# Design review: a nanobody against a YolD-like protein

The target is a YolD-like family protein from Bacillaceae.

Target sequence: MIRDRGLKKWKGFFMPEHISMLNKCYVDGKKLKKPVIDEQEFEEIGVIVMESLNYLVQIKLTVWQEGYFKYHSGVVSKVDQLMKYILLEIEGRNERIMIGNITGAERI

Starting nanobody, numbered sequentially rather than by an antibody scheme: QLQLVESGGGLVQAGGSLRLSCTASGSISQMGWFRQGPGKEREFVAVINWKKGNTYYVDSVKGRFTISRDNAKNTLYLQMNSLKSEDTAVYYCAAIYSGSILERYWGKGTRVTVSS

Predicted starting complex, target first:
């Protein structure tokens, strides 16, 4: 288990103001509500993201985009705490994902 | 900009030893070794937190490989003992730059071949 300074930095990125309770999202043509991520879920996402960055673990992210959930699988190549995004490398291309839009993460 | 220069790869008999080194230019948060065997994806081998010195290894190399650093030379080492044929791979040095932007940089790799 890796418990390091990366997790501390992750917590600094995910202040409550990055998770909006007012957003809506859609299912089957209706907008869905953007989920509220509690502190434990937030920490779990951070652990998985940092494992991917540190160890090349392939991960699947659940991302809130344009009123829908989308899934992206790849390896994290960059975490930018100033602009609050990550780069997920997918088959040689980088996908920029705003940290505030990540609602789930799992190892694959 | 972080630059990584690896050395120490080569051909060695099973049961033998090699020592890899990697010299970085710039300010480092974390460095580690990864490897890519024939027909395989690049995999984690070992990592060291630069300031604290904490280390972590993949299970298959525990007790055989030792990662270490020399802060004065900005140099990372991997001592590989009791080498097995399955350790045959291109070994890559990797580093994460210090600062608010965490980005992994790769060396060019050094080939290690373990013969039976």
């Amino acid at each position: 288990m890796i418990r390091d300074r990366g997790l501390k930095k992750w917590k600094g990125f995910f202040m409550p103001e990055h998770i909006s309770m007012l957003n809506k999202c859609y299912v089957d043509g209706k907008k869905l509500k953007k989920p509220v991520i509690d502190e434990q879920e937030f920490e779990e996402i951070g652990v998985i993201v940092m494992e991917s960055l540190n160890y090349l673990v392939q991960i699947k992210l659940t991302v809130w985009q344009e009123g829908y959930f989308k899934y992206h699988s790849g390896v994290v190549s960059k975490v930018d705490q100033l602009m609050k995004y990550i780069l997920l490398e997918i088959e040689g291309r980088n996908e920029r994902i705003m940290i505030g839009n990540i609602t789930g993460a799992e190892r694959i | 900009q972080l630059q990584l220069v690896e050395s120490g790869g080569g051909l060695v008999q099973a049961g033998g030893s090699l020592r890899l080194s990697c010299t970085a230019s710039g300010s480092i948060s974390q460095m580690g070794w990864f490897r890519q065997g024939p027909g395989k994806e690049r995999e984690f081998v070992a990592v060291i937190n630069w300031k604290k010195g904490n280390t972590y290894y993949v299970d298959s190399v525990k007790g055989r490989f030792t990662i270490s650093r020399d802060n004065a030379k900005n140099t990372l080492y991997l001592q590989m003992n009791s080498l097995k044929s399955e350790d045959t791979a291109v070994y890559y040095c990797a580093a994460i730059y210090s600062g608010s932007i965490l980005e992994r940089y790769w060396g060019k790799g050094t080939r290690v071949t373990v013969s039976s």

Every structure and effect on binding described here is a computed prediction, not a measurement.

## 1. N54D

The binder mutation N54D, in CDR2, raises predicted affinity and becomes the baseline. Neither asparagine nor aspartate makes a steady contact with the target, and binder R104 loses its backbone hydrogen bond with target S77. The contacts do not explain the gain.

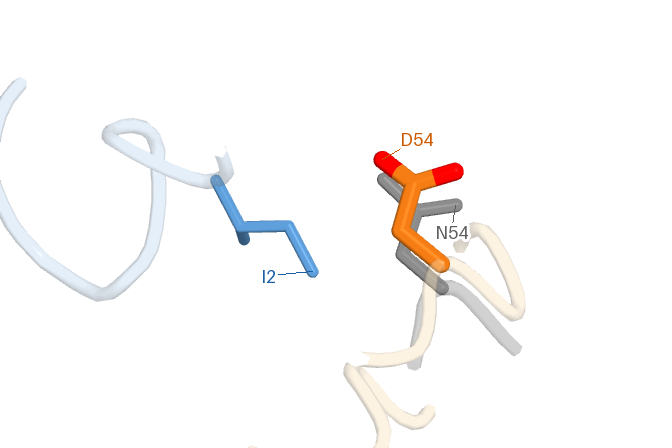
N54D near target I2, with the old side chain gray, the new one orange and the target blue. Each close-up shows one of several predicted models, with close polar atoms joined by dashes; some don't hold up in repeat predictions, and the text doesn't count them.

## 2. R104M

With R104M in CDR3, predicted affinity is far lower. The baseline's arginine hydrogen-bonds to the backbones of target L53 and V76, bridging a helix and a strand, and rests against target L56. Methionine is long but cannot donate those bonds, which may be why this candidate has no reliable binding pose.

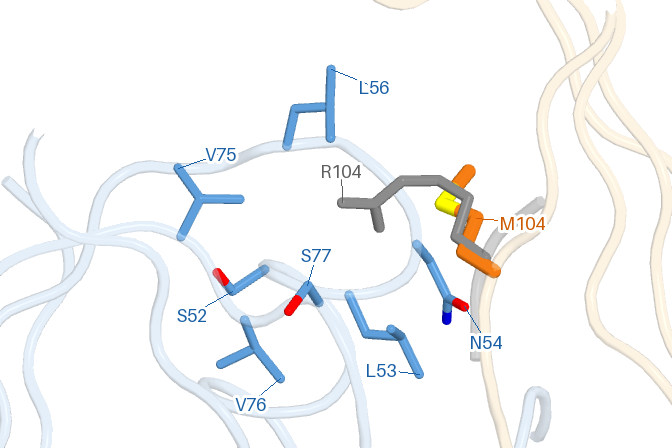
R104M on the baseline's pose, beside target L53, L56 and V76.

## 3. I101W and R104S

Pairing I101W with R104S in CDR3 lowers predicted affinity sharply. In the baseline, binder I101 lies against target K78 and D80; the candidate cannot be placed with confidence. Serine is probably too short to replace arginine's bridge, though the bulky tryptophan may also contribute.

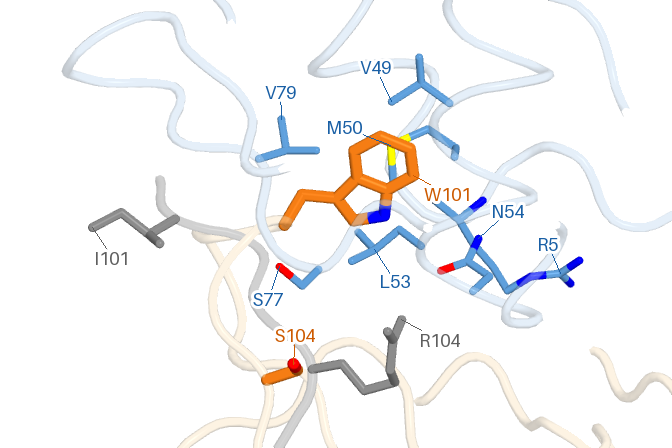
I101W and R104S on the baseline's pose, near target L53, S77 and V79.

## 4. R104I

R104I gives a much lower predicted affinity than the baseline. Isoleucine could in principle cover target L56, but its side chain offers no hydrogen bonds to the L53 and V76 backbones. No dependable pose emerges, and arginine stays.

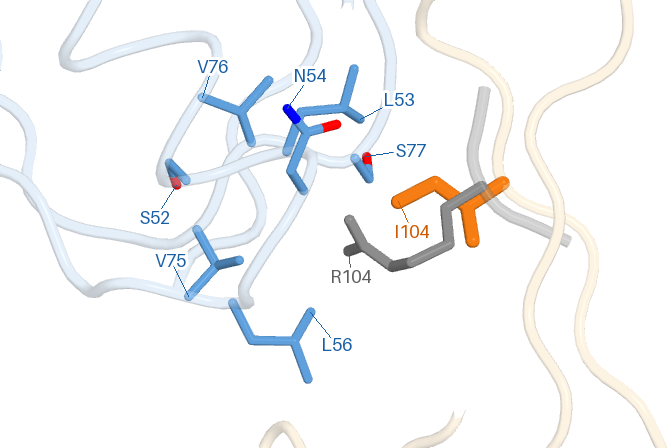
R104I on the baseline's pose, with target L53, L56 and V76.

## 5. S100Y

Predicted affinity is higher with S100Y in CDR3, and the mutation is carried forward. Like serine, tyrosine pairs its backbone with that of target Q81 and touches target L82. It also reaches target F13, so extra nonpolar contact plausibly accounts for the gain.

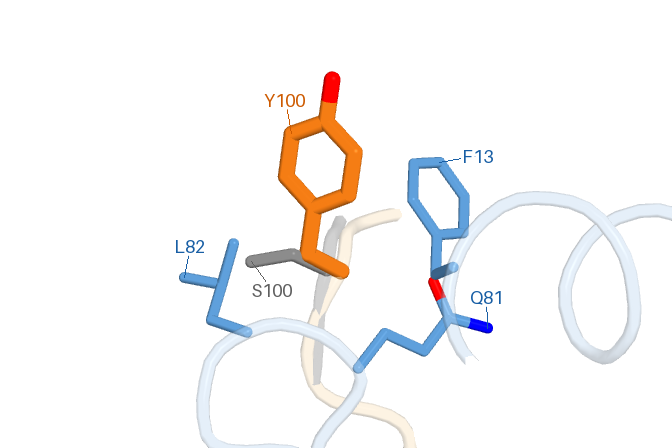
S100Y with target F13, Q81 and L82.

## 6. Q30L, Y100G and L102Y

This candidate combines Q30L in CDR1 with Y100G and L102Y in CDR3, and its predicted affinity is lower. Binder L30 still touches target N54 but lacks glutamine's hydrogen bond. G100 keeps the backbone bond to target Q81 while giving up F13 and L82, and Y102 preserves leucine's contacts with target M50 and V79.

Elsewhere, binder I101 trades target K78 for L82, and binder I96 picks up target N54. The lost hydrogen bond and ring are plausible costs, but no mutation can be blamed alone.

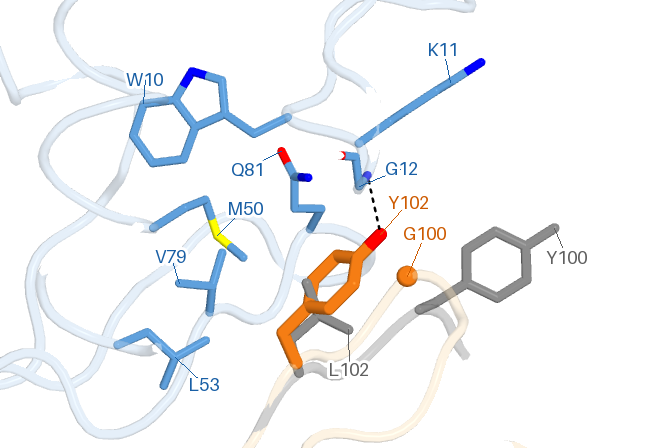
L102Y and Y100G near target M50, L53, V79 and Q81.

## 7. V47Y

V47Y, in the framework just before CDR2, lowers predicted affinity. Tyrosine keeps valine's contact with target Y55 and adds target I2, but binder Y56 loses I2 and binder Q30 no longer packs against target N54. The larger ring seems to disturb other contacts, and the baseline keeps valine.

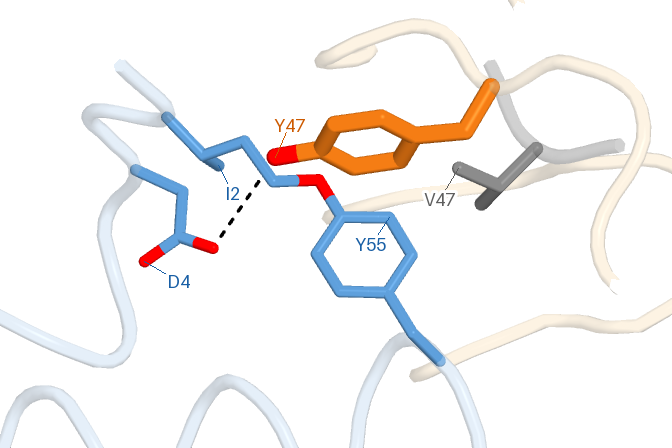
V47Y with target I2, D4 and Y55.

## 8. S29Y and K52S

Together, S29Y in CDR1 and K52S in CDR2 raise predicted affinity, and both join the baseline. Binder S29 has no steady partner, whereas Y29 just grazes target G6, M50 and N54. Binder position 52 makes no lasting contact either way, and binder F34 loses target Y55. These contacts do little to explain the gain, and neither mutation can be credited separately.

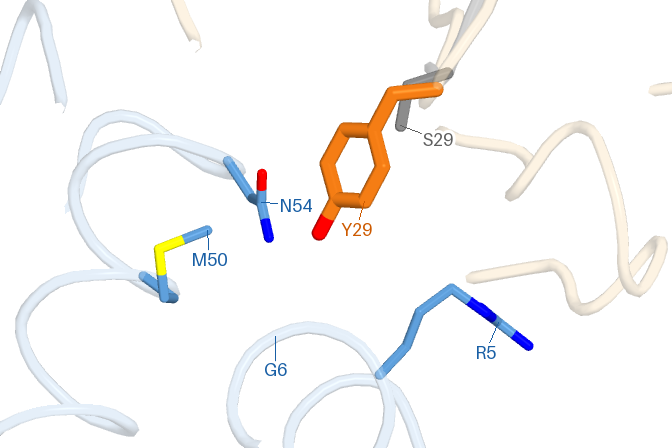
S29Y near target R5, G6, M50 and N54.

## 9. N49E, Y97T and Y100P

N49E in CDR2, with Y97T and Y100P in CDR3, gives far higher predicted affinity, and all three are kept. Binder positions 49 and 97 have no steady target contact before or after. P100 retains the backbone bond with target Q81 and the contact with L82, though not tyrosine's packing against Q81. Binder F34, R42 and L102 gain contacts with target Y55, L56 and M50, respectively.

Proline restricts the backbone and may hold CDR3 in a shape that suits the target strand, but its share of the gain is not isolated.

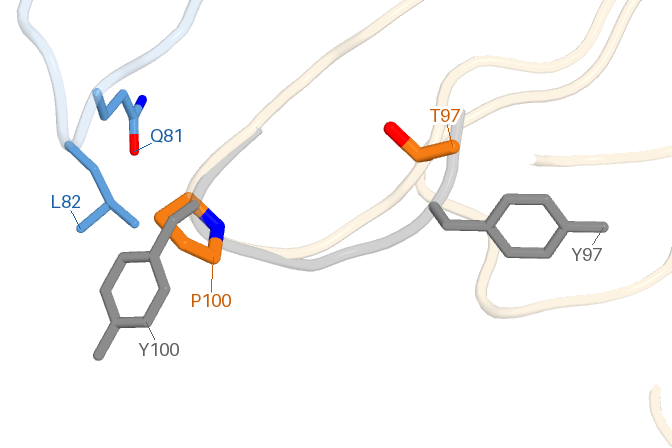
Y100P and Y97T with target Q81 and L82.

## 10. G99S

G99S in CDR3 leaves predicted affinity essentially unchanged, so the baseline keeps glycine. Serine adds a hydrogen bond to target Q81 where glycine has no steady contact, while binder L102 loses target L53. The two changes may offset each other.

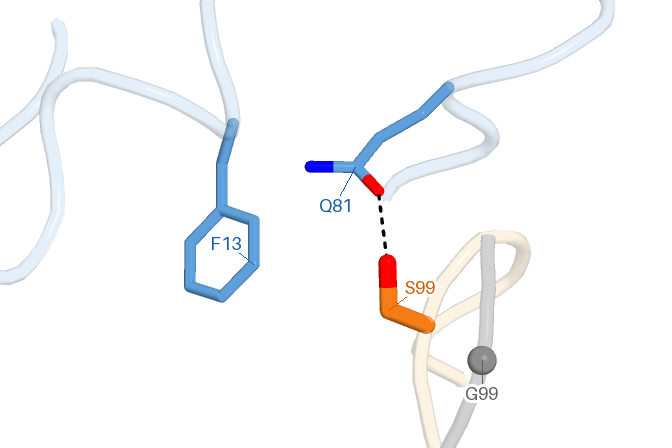
G99S near target F13 and Q81, with the baseline laid onto the candidate's pose.

## 11. R104W

Predicted affinity falls steeply with R104W. In this baseline, arginine bonds to the backbones of target L53 and V76, touches L56 and pairs its own backbone with S77. Tryptophan is rigid and has a single side-chain donor, so it probably cannot span the same gap. The candidate's pose is uncertain.

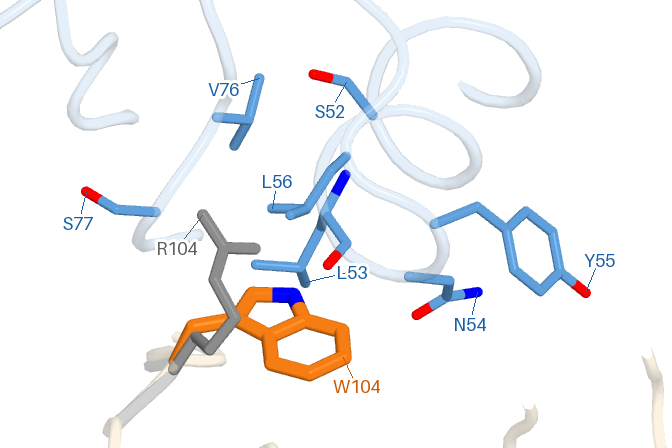
R104W on the baseline's pose, among target L53, L56, V76 and S77.

## 12. P100T and R104L

The CDR3 pair P100T and R104L makes predicted affinity far lower. The baseline's proline sits by target Q81 and L82 and its arginine by V76 and S77, so both ends of the strand pairing change, and no reliable pose results. The other R104 variants suggest that losing arginine is enough, leaving threonine's effect unknown.

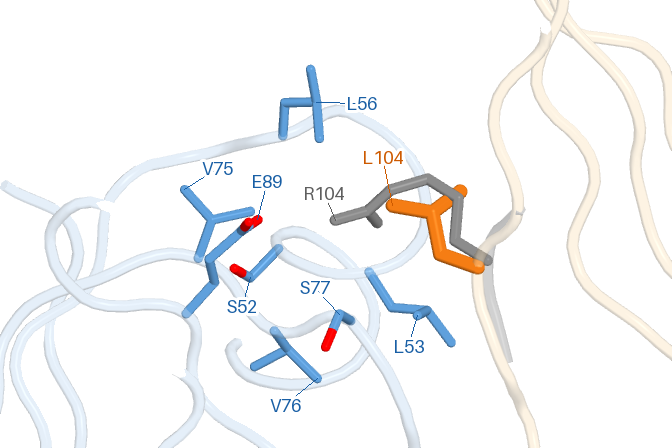
R104L on the baseline's pose, near target L53, V76 and S77.

## 13. Q30D

Q30D in CDR1 yields lower predicted affinity. Glutamine lies against target N54 and hydrogen-bonds to its backbone, while aspartate instead forms a salt bridge with target R5. Binder G99 gains a backbone hydrogen bond to target K9, but binder V47 loses target Y55. The new polar contacts apparently do not repay those lost on the helix.

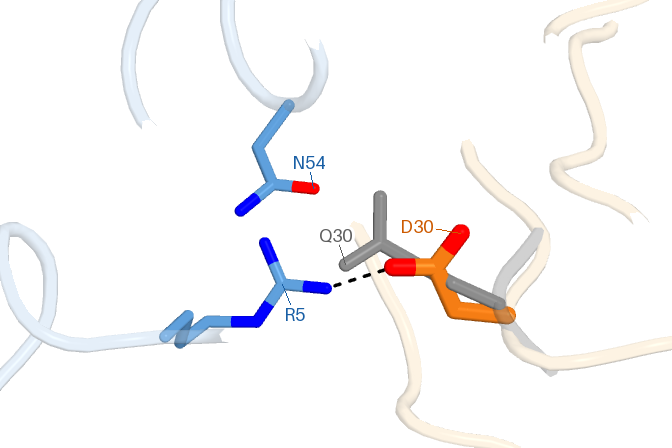
Q30D with target R5 and N54, the baseline laid onto the candidate's pose.

## 14. S52G, S98K and I101S

With S52G in CDR2 and S98K and I101S in CDR3, predicted affinity drops. Binder positions 52 and 98 lack steady target contacts in either form. S101 still touches target D80 but loses K78, while binder Y56 gains target D4. Isoleucine may cover the nonpolar stem of that lysine better, although the other mutations could matter too.

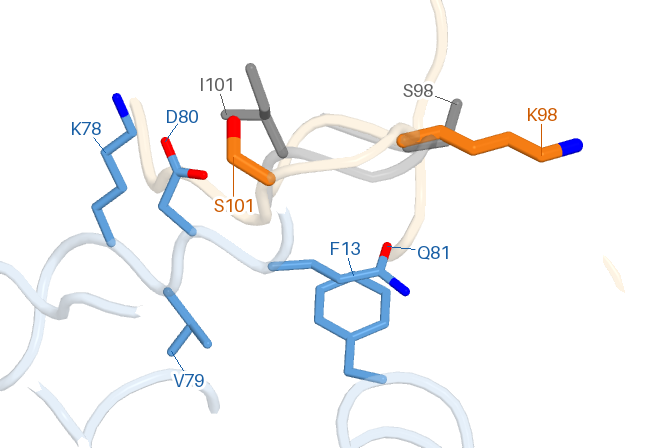
I101S and S98K near target K78, D80 and Q81, the baseline laid onto the candidate's pose.

## 15. R104A

R104A leaves predicted affinity far below the baseline's. Alanine removes both the group that bonds to target L53 and V76 and most of the chain available to touch L56, and the complex cannot be modelled confidently. Since small and large replacements fare alike, the likely cause is the loss of arginine's chemistry rather than crowding.

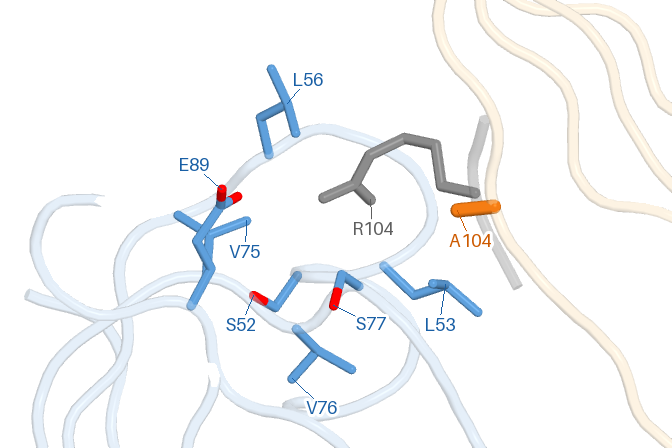
R104A on the baseline's pose, beside target L53, L56 and V76.

## 16. I96G

Much lower predicted affinity follows from I96G, near the start of CDR3. Isoleucine rests against target L53, and with glycine no trustworthy pose remains. Removing the side chain probably leaves a hydrophobic gap and may also loosen the loop.

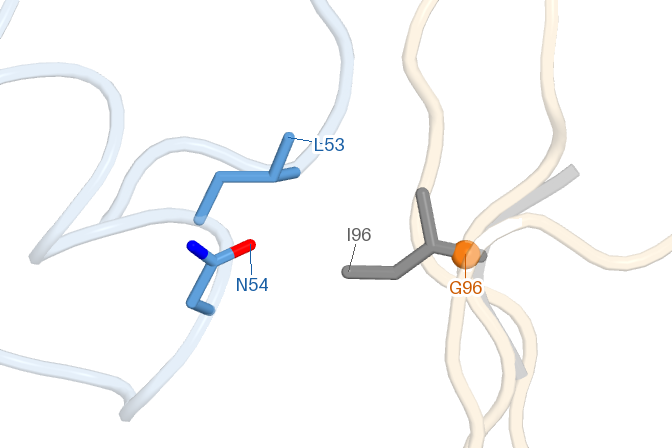
I96G on the baseline's pose, with target L53 and N54.

## The resulting design

Candidate 9 is the best overall, with far higher predicted affinity than the start. It carries S29Y, N49E, K52S, N54D, Y97T and S100P, and its interface is predicted with confidence.

Final sequence: QLQLVESGGGLVQAGGSLRLSCTASGSIYQMGWFRQGPGKEREFVAVIEWKSGDTYYVDSVKGRFTISRDNAKNTLYLQMNSLKSEDTAVYYCAAITSGPILERYWGKGTRVTVSS

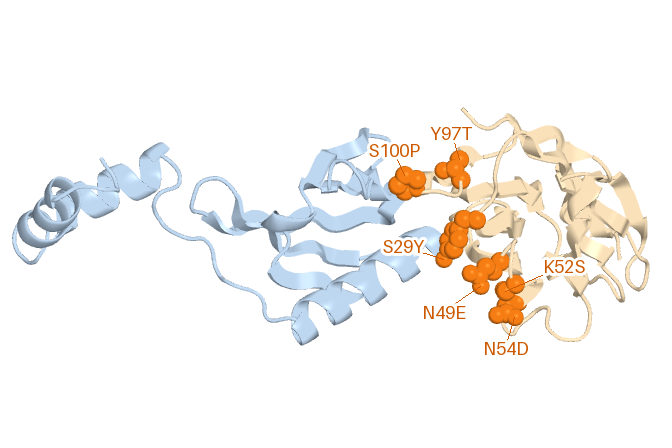
The final complex, with the target pale blue, the binder pale orange and side chains that differ from the start as orange spheres.

## What this target wants from a binder

The predictions favor a CDR3 that runs along the target's strand and adjoining loop, with binder positions 100, 102 and 104 pairing backbone to backbone with target Q81, V79 and S77. Arginine at 104 is the clearest preference: it links the target's helix and strand, and every candidate without it has far lower predicted affinity.

Nonpolar side chains are favored around this pairing, with binder I96 on target L53, L102 on target M50 and L53, and I101 on target K78 and D80. At binder position 100, tyrosine outperforms serine, while proline is supported only as part of a combination.

Outside CDR3, the predictions favor glutamine at binder position 30, bonded to target N54, and the compact valine over tyrosine at 47. Binder F34, R42, F44 and W106 also cover the target's Y55 and L56 patch, but none is varied here.

The predictions argue against replacing binder R104 or Q30, stripping the side chain from I96 and, less certainly, shrinking I101. They also caution against adding a hydrogen bond, salt bridge or ring at the expense of existing contacts with the target's helix.